Biochemist: The target is a bacterial TetR family regulatory protein from Micavibrio aeruginosavorus: MSDMREQVLRVAGELTQARGFNGFSYIDLSDAVGIKTSSIHYYFKKKDDLAVALIERQRKIVGEKLAAIDVVQMSPQASLQALGDLFKSFITGRQDNFCLCGMLAAEFAAMNDAARAALKAYFDDMRGWLAGQFVRLDPSIPSDQAQAKALCFIGALEGVLLIARLENNPALIDQAIAPFLHP

The starting design is a 65-residue minibinder: MAEKTKKELKELKKEIKKLKKEIYKEIINSPDGDSDDFKKLVKEFKELLKAYDKAKKKFEKEKKK

Computed backbone of the complex, before any changes:
């Protein structure tokens, strides 16, 4: 009983994570979902519209996971490690999963203004949450330094994911974040 | 009465700790953070926290008598 639009997005996300956004067509997507290509166009007239929808879906998913970390009142160290553990799950998955929004950001030239704005909003959410964890870790930290650490942390995660996937070695993620777990 | 409330606090704290571990596993292992199972766990955790706070306030009142 799932919304067909949601099913299309889920499959498109899987294809994006497996092949990259430019690695599949609407024909590939319609075949994978099991519907007509015209039905894909009904939900997403242009591939740019699909990109925006994918980014917004991922933003909601990650946002709810980060909110859950906050609700269960993890320490700042445990909260940072939990995001690291989430990135490890992109490697340990059966289908060579990548961070969806990291992949879309790397294809920046193919993204229109709406998709770029959606990507910015996604990364702004993550950086804001991370900066909050660094303030919790060191309450005396200047705001600009907490923001700089947040930027470096997400940069390290996105960058190391490429190497960790290539080597099939999720432990590299732990190595990349370890310097950030202490004030 | 205060002893009974103290035992209730211990039981609630134990359940909160247990559910916290379950939520962590769902955060890491679920590809879809929007699942009904995940939302149910978070809702249950919030309800346990409310019950704990209520029991703690009751315990503190009973101690002041």
């Amino acid at each position: 009983m799932s919304d067909m639009r949601e099913q299309v997005l889920r499959v498109a996300g899987e294809l994006t994570q497996a092949r990259g956004f430019n690695g599949f067509s609407y024909i590939d997507l319609s075949d994978a979902v099991g519907i007509k290509t015209s039905s894909i166009h009904y939900y997403f007239k242009k591939k740019d519209d699909l990109a925006v929808a994918l980014i917004e879906r991922q933003r909601k998913i990650v946002g709810e996971k980060l909110a859950a970390i906050d609700v269960v009142q993890m320490s700042p160290q445990a909260s940072l490690q939990a995001l690291g553990d989430l990135f490890k799950s992109f490697i340990t998955g059966r289908q060579d999963n990548f961070c969806l929004c990291g992949m879309l950001a790397a294809e920046f030239a193919a993204m229109n203004d709406a998709a770029r704005a959606a990507l910015k909003a996604y990364f702004d959410d993550m950086r804001g949450w991370l900066a909050g964890q660094f303030v919790r870790l060191d309450p005396s930290i200047p705001s600009d330094q907490a923001q700089a650490k947040a930027l470096c942390f997400i940069g390290a995660l996105e960058g190391v994911l490429l190497i960790a996937r290539l080597e099939n070695n999720p432990a590299l993620i732990d190595q990349a974040i370890a310097p950030f777990l202490h004030p | 009465m205060a002893e009974k409330t103290k035992k209730e606090l211990k039981e609630l704290k134990k359940e909160i700790k247990k559910l916290k571990k379950e939520i962590y596993k769902e955060i890491i292992n679920s590809p879809d953070g929007d699942s009904d199972d995940f939302k149910k766990l978070v809702k249950e955790f919030k309800e346990l926290l409310k019950a704990y706070d209520k029991a703690k306030k009751k315990f503190e009142k009973e101690k002041k008598k």

Where do they meet?

Structural biologist: On a mostly helical surface, where the target's nonpolar A68, I69, V71, V72, M74 and A82 are flanked by charged K60, E64, K65 and D85. The binder presents two helices joined by a loop. All structures and binding effects here are computed, so they are presumably sensible estimates, but none is a measurement.

Biochemist: What happens with I16L and K39R in the binder?

Structural biologist: This mutant ranks better and becomes the current lead. Position 16, in the first helix, makes no lasting target contact either way. K39, in the second, made none either, but R39 forms a salt bridge with the target's E64, despite the like charge of nearby K60. Binder F38 also gains contact with E64 and K65. Arginine looks the likelier contributor, though the mutations are not separated.

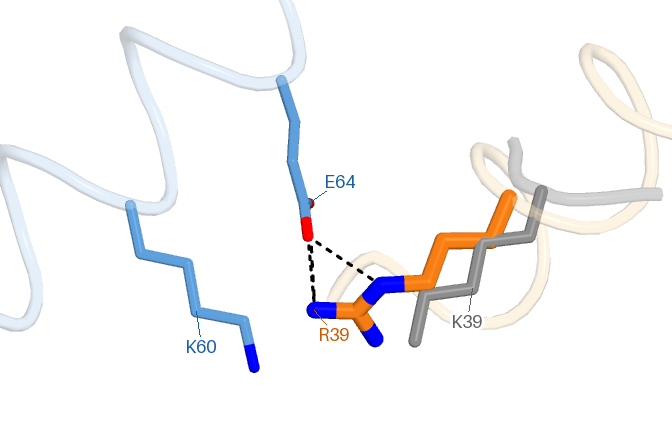
K39R beside target K60 and E64, with the old side chain gray, the new one orange and target residues blue. Only one of the repeated predictions is pictured each time, with dashes for its possible hydrogen bonds; a bond that most other predictions lack is treated as absent in the text.

Biochemist: What about adding K20F and S35M?

Structural biologist: The modelled interface improves, and both mutations carry forward. In the first helix, K20 touched the target's V72, while F20 covers V72 and M74, a nonpolar patch suited to an aromatic ring. In the second, S35 had no steady partner, whereas M35 lies against the target's I61, E64 and K65. Either or both could be responsible.

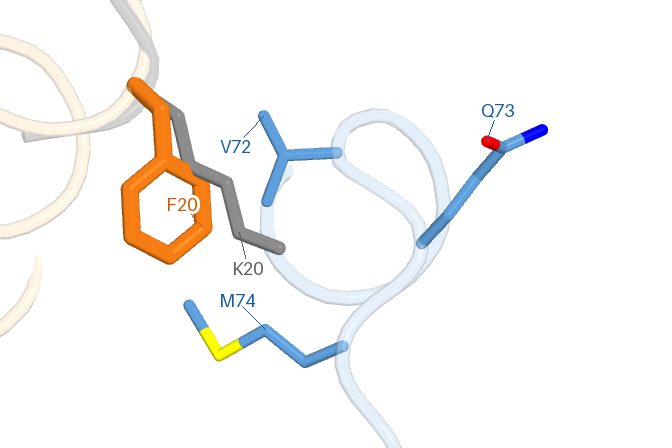
K20F with target V72, Q73 and M74.

Biochemist: And I27V with D36W?

Structural biologist: That ranks worse than the current lead. Binder I27 rests against the target's A68 and I69, and its backbone hydrogen-bonds to K65. The shorter valine keeps only I69. Position 36 stays off the target with either residue, so the lost reach at 27 is the more plausible cause.

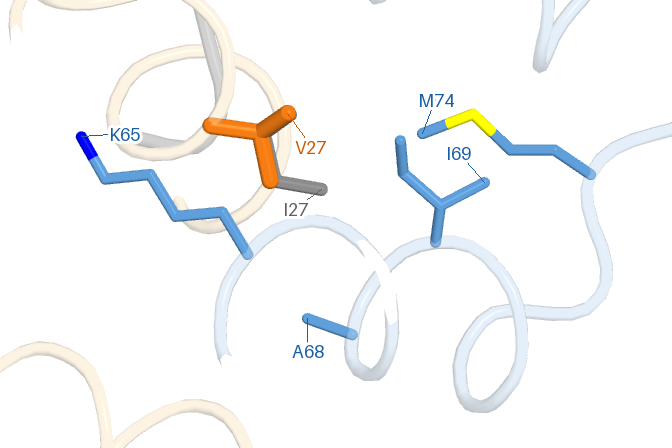
I27V with target K65, A68, I69 and M74.

Biochemist: How does I23E with K46M fare?

Structural biologist: It is predicted to impair binding severely, and the binder can no longer be placed reliably. In the lead, I23 contacts the target's V72, and K46 contacts V71. Burying glutamate against valine would be costly, but I cannot separate that from the change at 46.

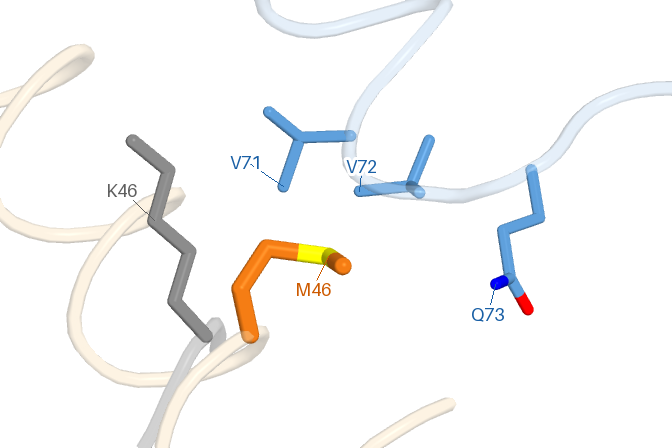
K46M, laid onto the earlier design's pose, with target V71, V72 and Q73.

Biochemist: What do F38Y and F45S do?

Structural biologist: The mutant ranks far worse, with no dependable binding position. Both rings belong to the second helix: F38 lies on the target's K65 and A68, and F45 on V71 and V72. Serine would leave those valines uncovered, while tyrosine adds a hydroxyl that needs accommodating. Either might do harm.

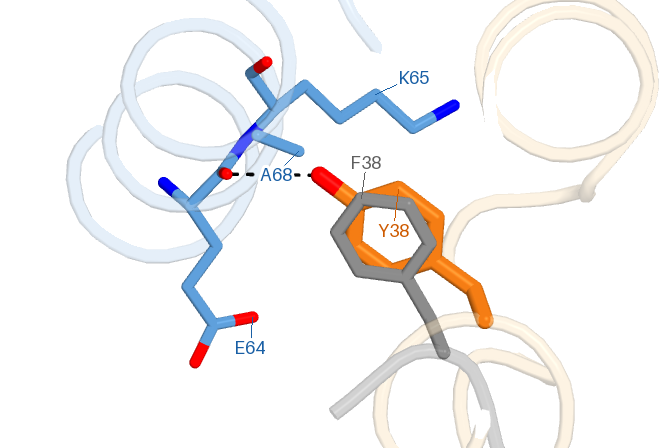
F38Y with target E64, K65 and A68.

Biochemist: Suppose the mutations are I28V and F45W.

Structural biologist: They are predicted to be tolerated, with no gain, so the lead stands. Valine at the end of the first helix touches the target's D85, as isoleucine did. W45 loses the target's V71 but keeps V72, suggesting that another aromatic ring can serve there.

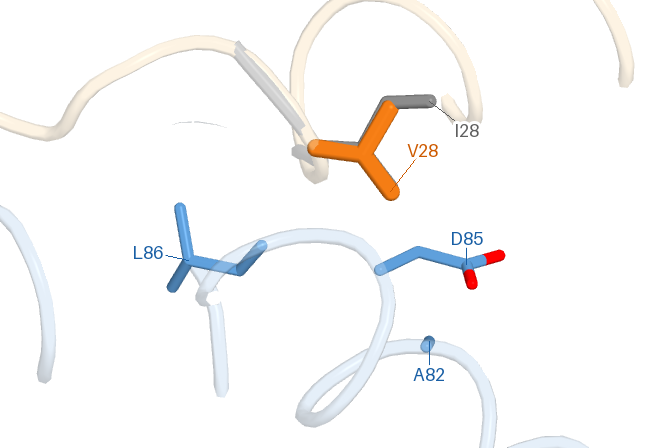
I28V with target A82, D85 and L86.

Biochemist: And I28V paired with R39L?

Structural biologist: Again the ranking is about level. V28 keeps the target's D85 and adds L86 and a backbone hydrogen bond to S89. L39 still touches the target's E64, giving up the salt bridge but also the repulsion from K60. Binder D32 now pairs with target K65, so the R39 bridge seems dispensable, at least with these compensations.

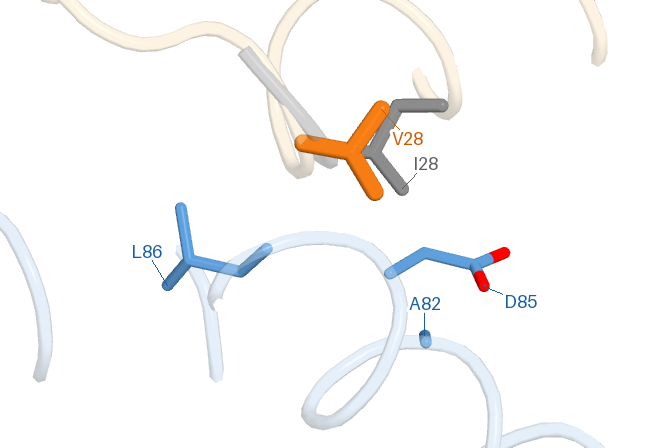
I28V with target A82, D85 and L86.

Biochemist: What comes of F20K and F38W?

Structural biologist: The modelled interface deteriorates. K20 still reaches the target's V72 and M74, but brings charge to a nonpolar patch. W38 adds E64 to the target's K65 and A68, yet the backbones of binder E26 and N29 lose their hydrogen bonds to K65, and binder I27 leaves I69. The larger ring may disturb its neighbors, though the lysine could equally be responsible.

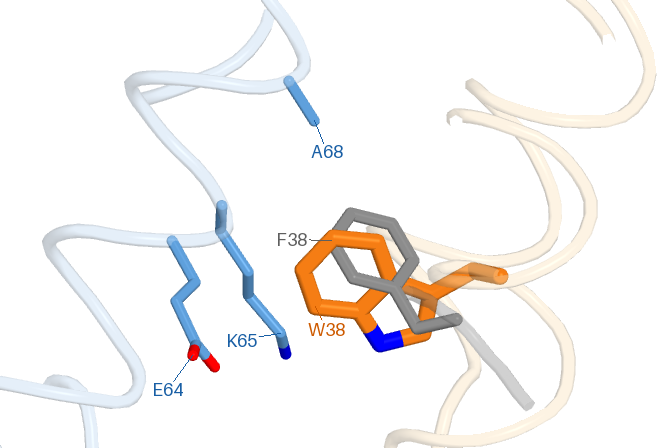
F38W with target E64, K65 and A68.

Biochemist: How about I27A with D32S?

Structural biologist: This is computed to be strongly unfavorable, and the binder's placement becomes uncertain. Alanine removes most of the side chain that met the target's A68 and I69, echoing the valine mutant. Serine in the loop should relieve the repulsion between D32 and the target's E14, so I suspect position 27 more.

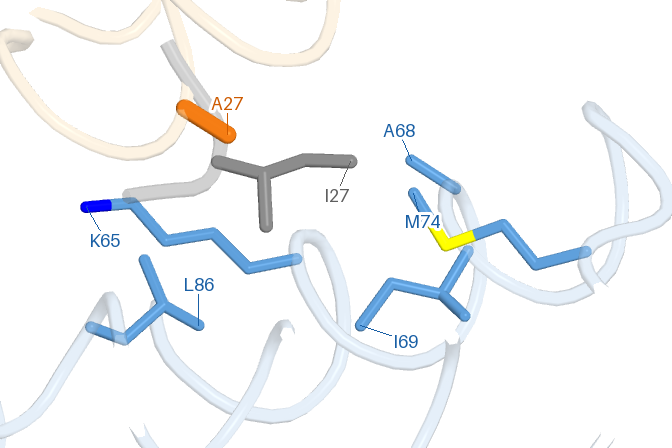
I27A with target K65, A68, I69, M74 and L86.

Biochemist: What is the result for F20Y and L49Y?

Structural biologist: It ranks about the same, and neither is kept. Y20 covers the target's V72 and M74 just as phenylalanine does. L49, in the second helix, only grazed the target's V71 and Q73, while Y49 lies against Q73 and hydrogen-bonds to it. That added contact brings no evident benefit.

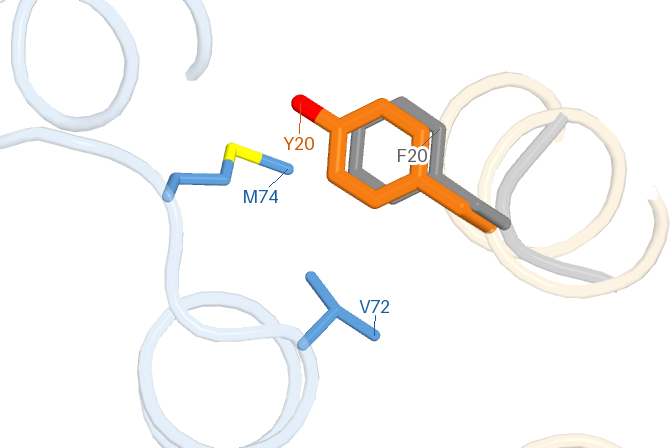
F20Y with target V72 and M74.

Biochemist: And P31M together with F38Y?

Structural biologist: The pair is predicted to be very damaging. Loop residue P31 sat against the target's V62 and F90; methionine leaves them and only brushes E14, K65 and N97. Y38 keeps the target's K65 and A68 and hydrogen-bonds to the E64 backbone. Both mutants containing Y38 fare badly, which casts suspicion on it, although its contacts do not explain why.

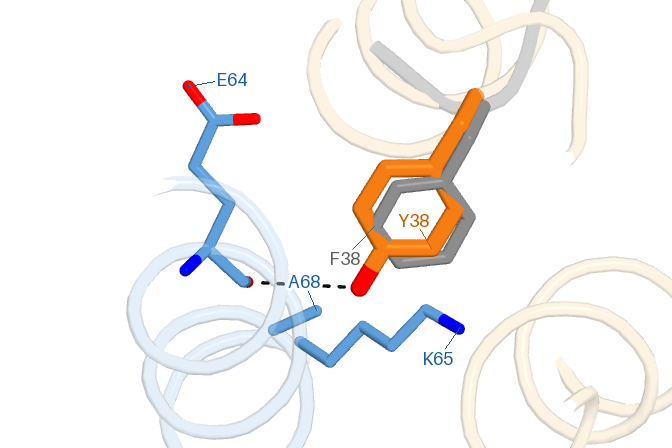
F38Y with target E64, K65 and A68.

Biochemist: What about P31E with F45Y?

Structural biologist: The ranking barely moves, leaving the lead in place. E31 has no steady target contact, while binder S30 gains hydrogen bonds to the target's S89. Y45 keeps the target's V72, as tryptophan did. Proline is apparently replaceable, so losing it is unlikely to explain the previous mutant alone.

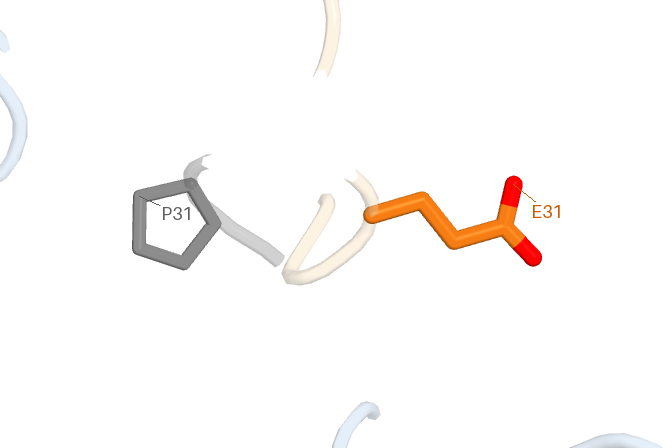
P31E, with the old binder laid onto the new pose and no target residue close enough to draw.

Biochemist: Where do Y24S and F38H land?

Structural biologist: They rank far worse, and no trustworthy pose emerges. Y24, in the first helix, lies against the target's M74 and A82 and hydrogen-bonds to D85. Serine is too short to do all that, and histidine makes the ring over the target's A68 smaller and more polar. Both could contribute.

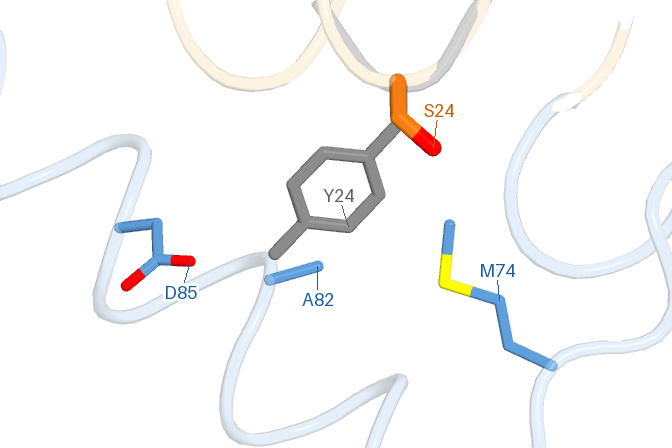
Y24S, laid onto the earlier design's pose, with target M74, A82 and D85.

Biochemist: What happens with V42A and F45M?

Structural biologist: The modelled interface deteriorates sharply. V42, in the second helix, skimmed the target's A68 and V71, and alanine skims only V71. M45 loses steady contact with the target's V71 and V72. The binder shifts, and its E26 and N29 lose their backbone bonds to K65. This fits a preference for an aromatic ring at 45, though alanine may also loosen the packing.

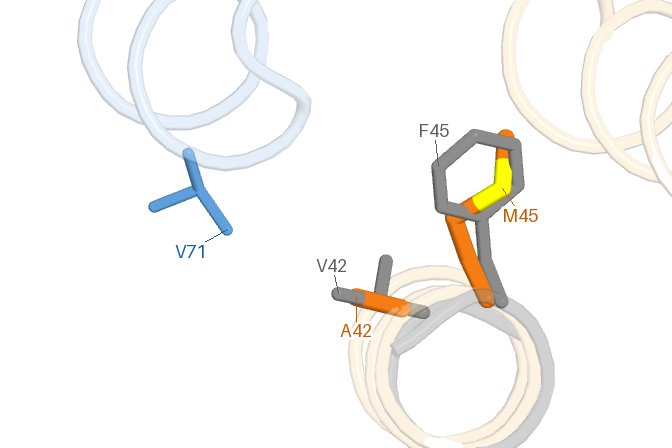
F45M and V42A near target V71, with the old binder laid onto the new pose.

Biochemist: And V42F with L49N?

Structural biologist: That mutant is computed to be highly unfavorable. F42 presses against the target's A68 and V71, but binder I23 loses V72, binder K46 loses V71, and N49 has no lasting target contact. The bulky ring may wedge its neighbors away, while asparagine, a poor helix former, could weaken the second helix.

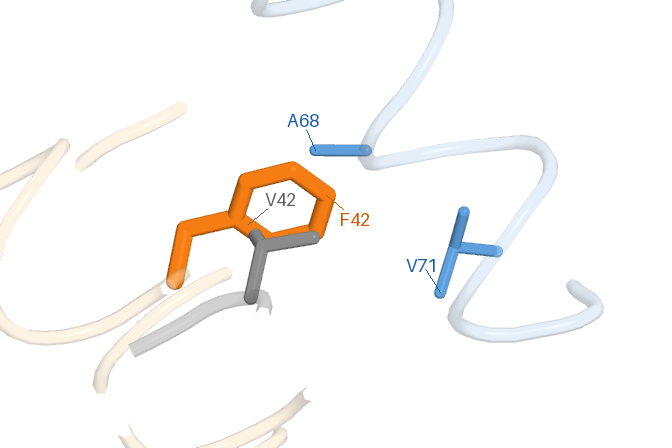
V42F with target A68 and V71.

Biochemist: What do Y24F and D32N give?

Structural biologist: They are predicted to impair binding. F24 keeps the target's M74 but loses A82 and, lacking a hydroxyl, the hydrogen bond to D85. N32 sheds the negative charge but only brushes the target's R10, E14, Q17 and R57. The missing hydroxyl is my leading explanation, though it is not isolated.

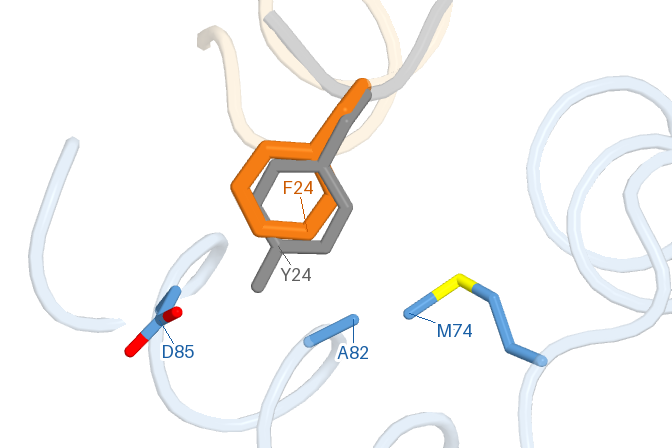
Y24F with target M74, A82 and D85.

Biochemist: How does D32I with R39I do?

Structural biologist: It ranks far worse. I32 lies against the target's K65, and I39 loses E64, which leucine had kept. The pose shifts, separating binder N29 from K65, P31 from F90 and M35 from I61. Isoleucine may pull the loop out of place or fit poorly at 39.

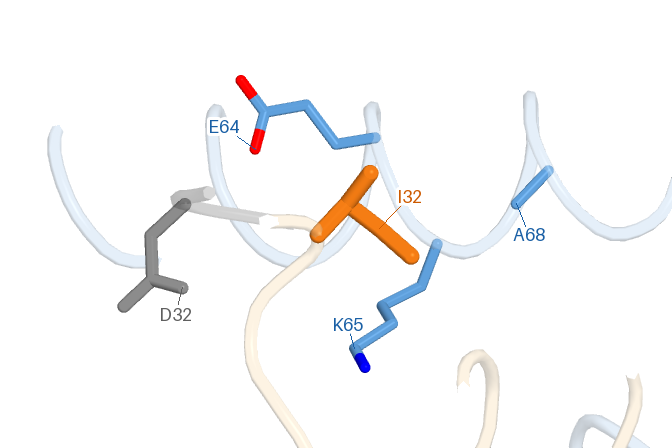
D32I with target E64, K65 and A68, the old binder laid onto the new pose.

Biochemist: And N29K with D32T?

Structural biologist: These loop mutations are predicted to be advantageous, and both are kept. K29 retains the backbone hydrogen bond to the target's K65. T32 drops the repulsion from the target's E14, settles against G13 and Q17, and bonds through its backbone to R57. Binder S30 gains a hydrogen bond to Q17, G33 gains one to R57, and P31 reaches Q58. Mutants with serine, asparagine or isoleucine at 32 also lacked the charge yet ranked worse, so threonine's particular fit may matter, although each had a different accompanying mutation.

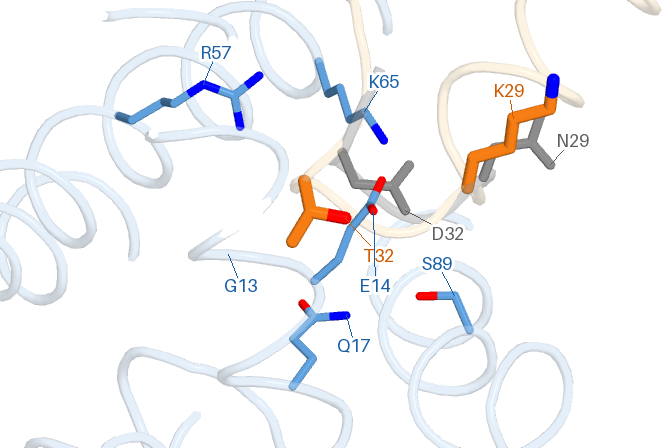
D32T and N29K with target G13, E14, Q17, R57, K65 and S89.

Biochemist: Which design is best overall?

Structural biologist: That last mutant, carrying I16L, K20F, N29K, D32T, S35M and K39R. It ranks far better than the start, and its interface is predicted with confidence. Its sequence is: MAEKTKKELKELKKELKKLFKEIYKEIIKSPTGDMDDFRKLVKEFKELLKAYDKAKKKFEKEKKK

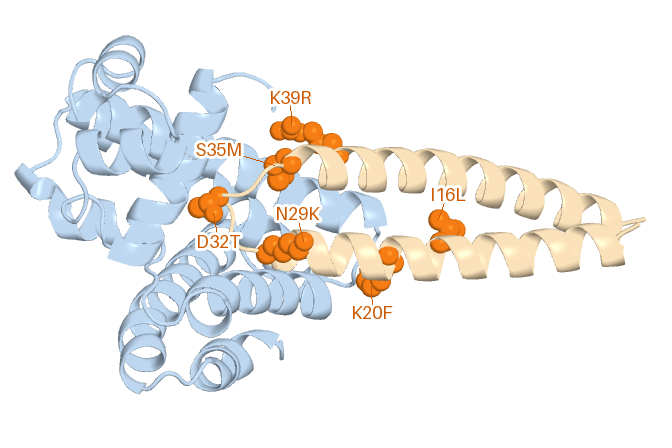
The final complex, with the target pale blue, the binder pale orange and side chains that differ from the start as orange spheres.

Biochemist: So what does this target want from a binder?

Structural biologist: The predictions favor nonpolar cover for its V71, V72 and M74, supplied by aromatic rings at binder positions 20 and 45 and by isoleucine at 23. They favor tyrosine at 24 to reach the target's D85, isoleucine at 27 against I69, and phenylalanine at 38 over K65 and A68. Methionine at 35 extends the cover to the target's I61, and arginine or leucine at 39 meets E64. The loop does best with threonine at 32 and backbone hydrogen bonds to the target's R57 and K65. Binder positions 28, 31 and 49 allow some variation.

Since the mutations came in pairs, the cautions are inferences: avoid charge at 20 or 23, shortening 24 or 27, replacing F38, losing the ring at 45, or greatly changing the size of V42.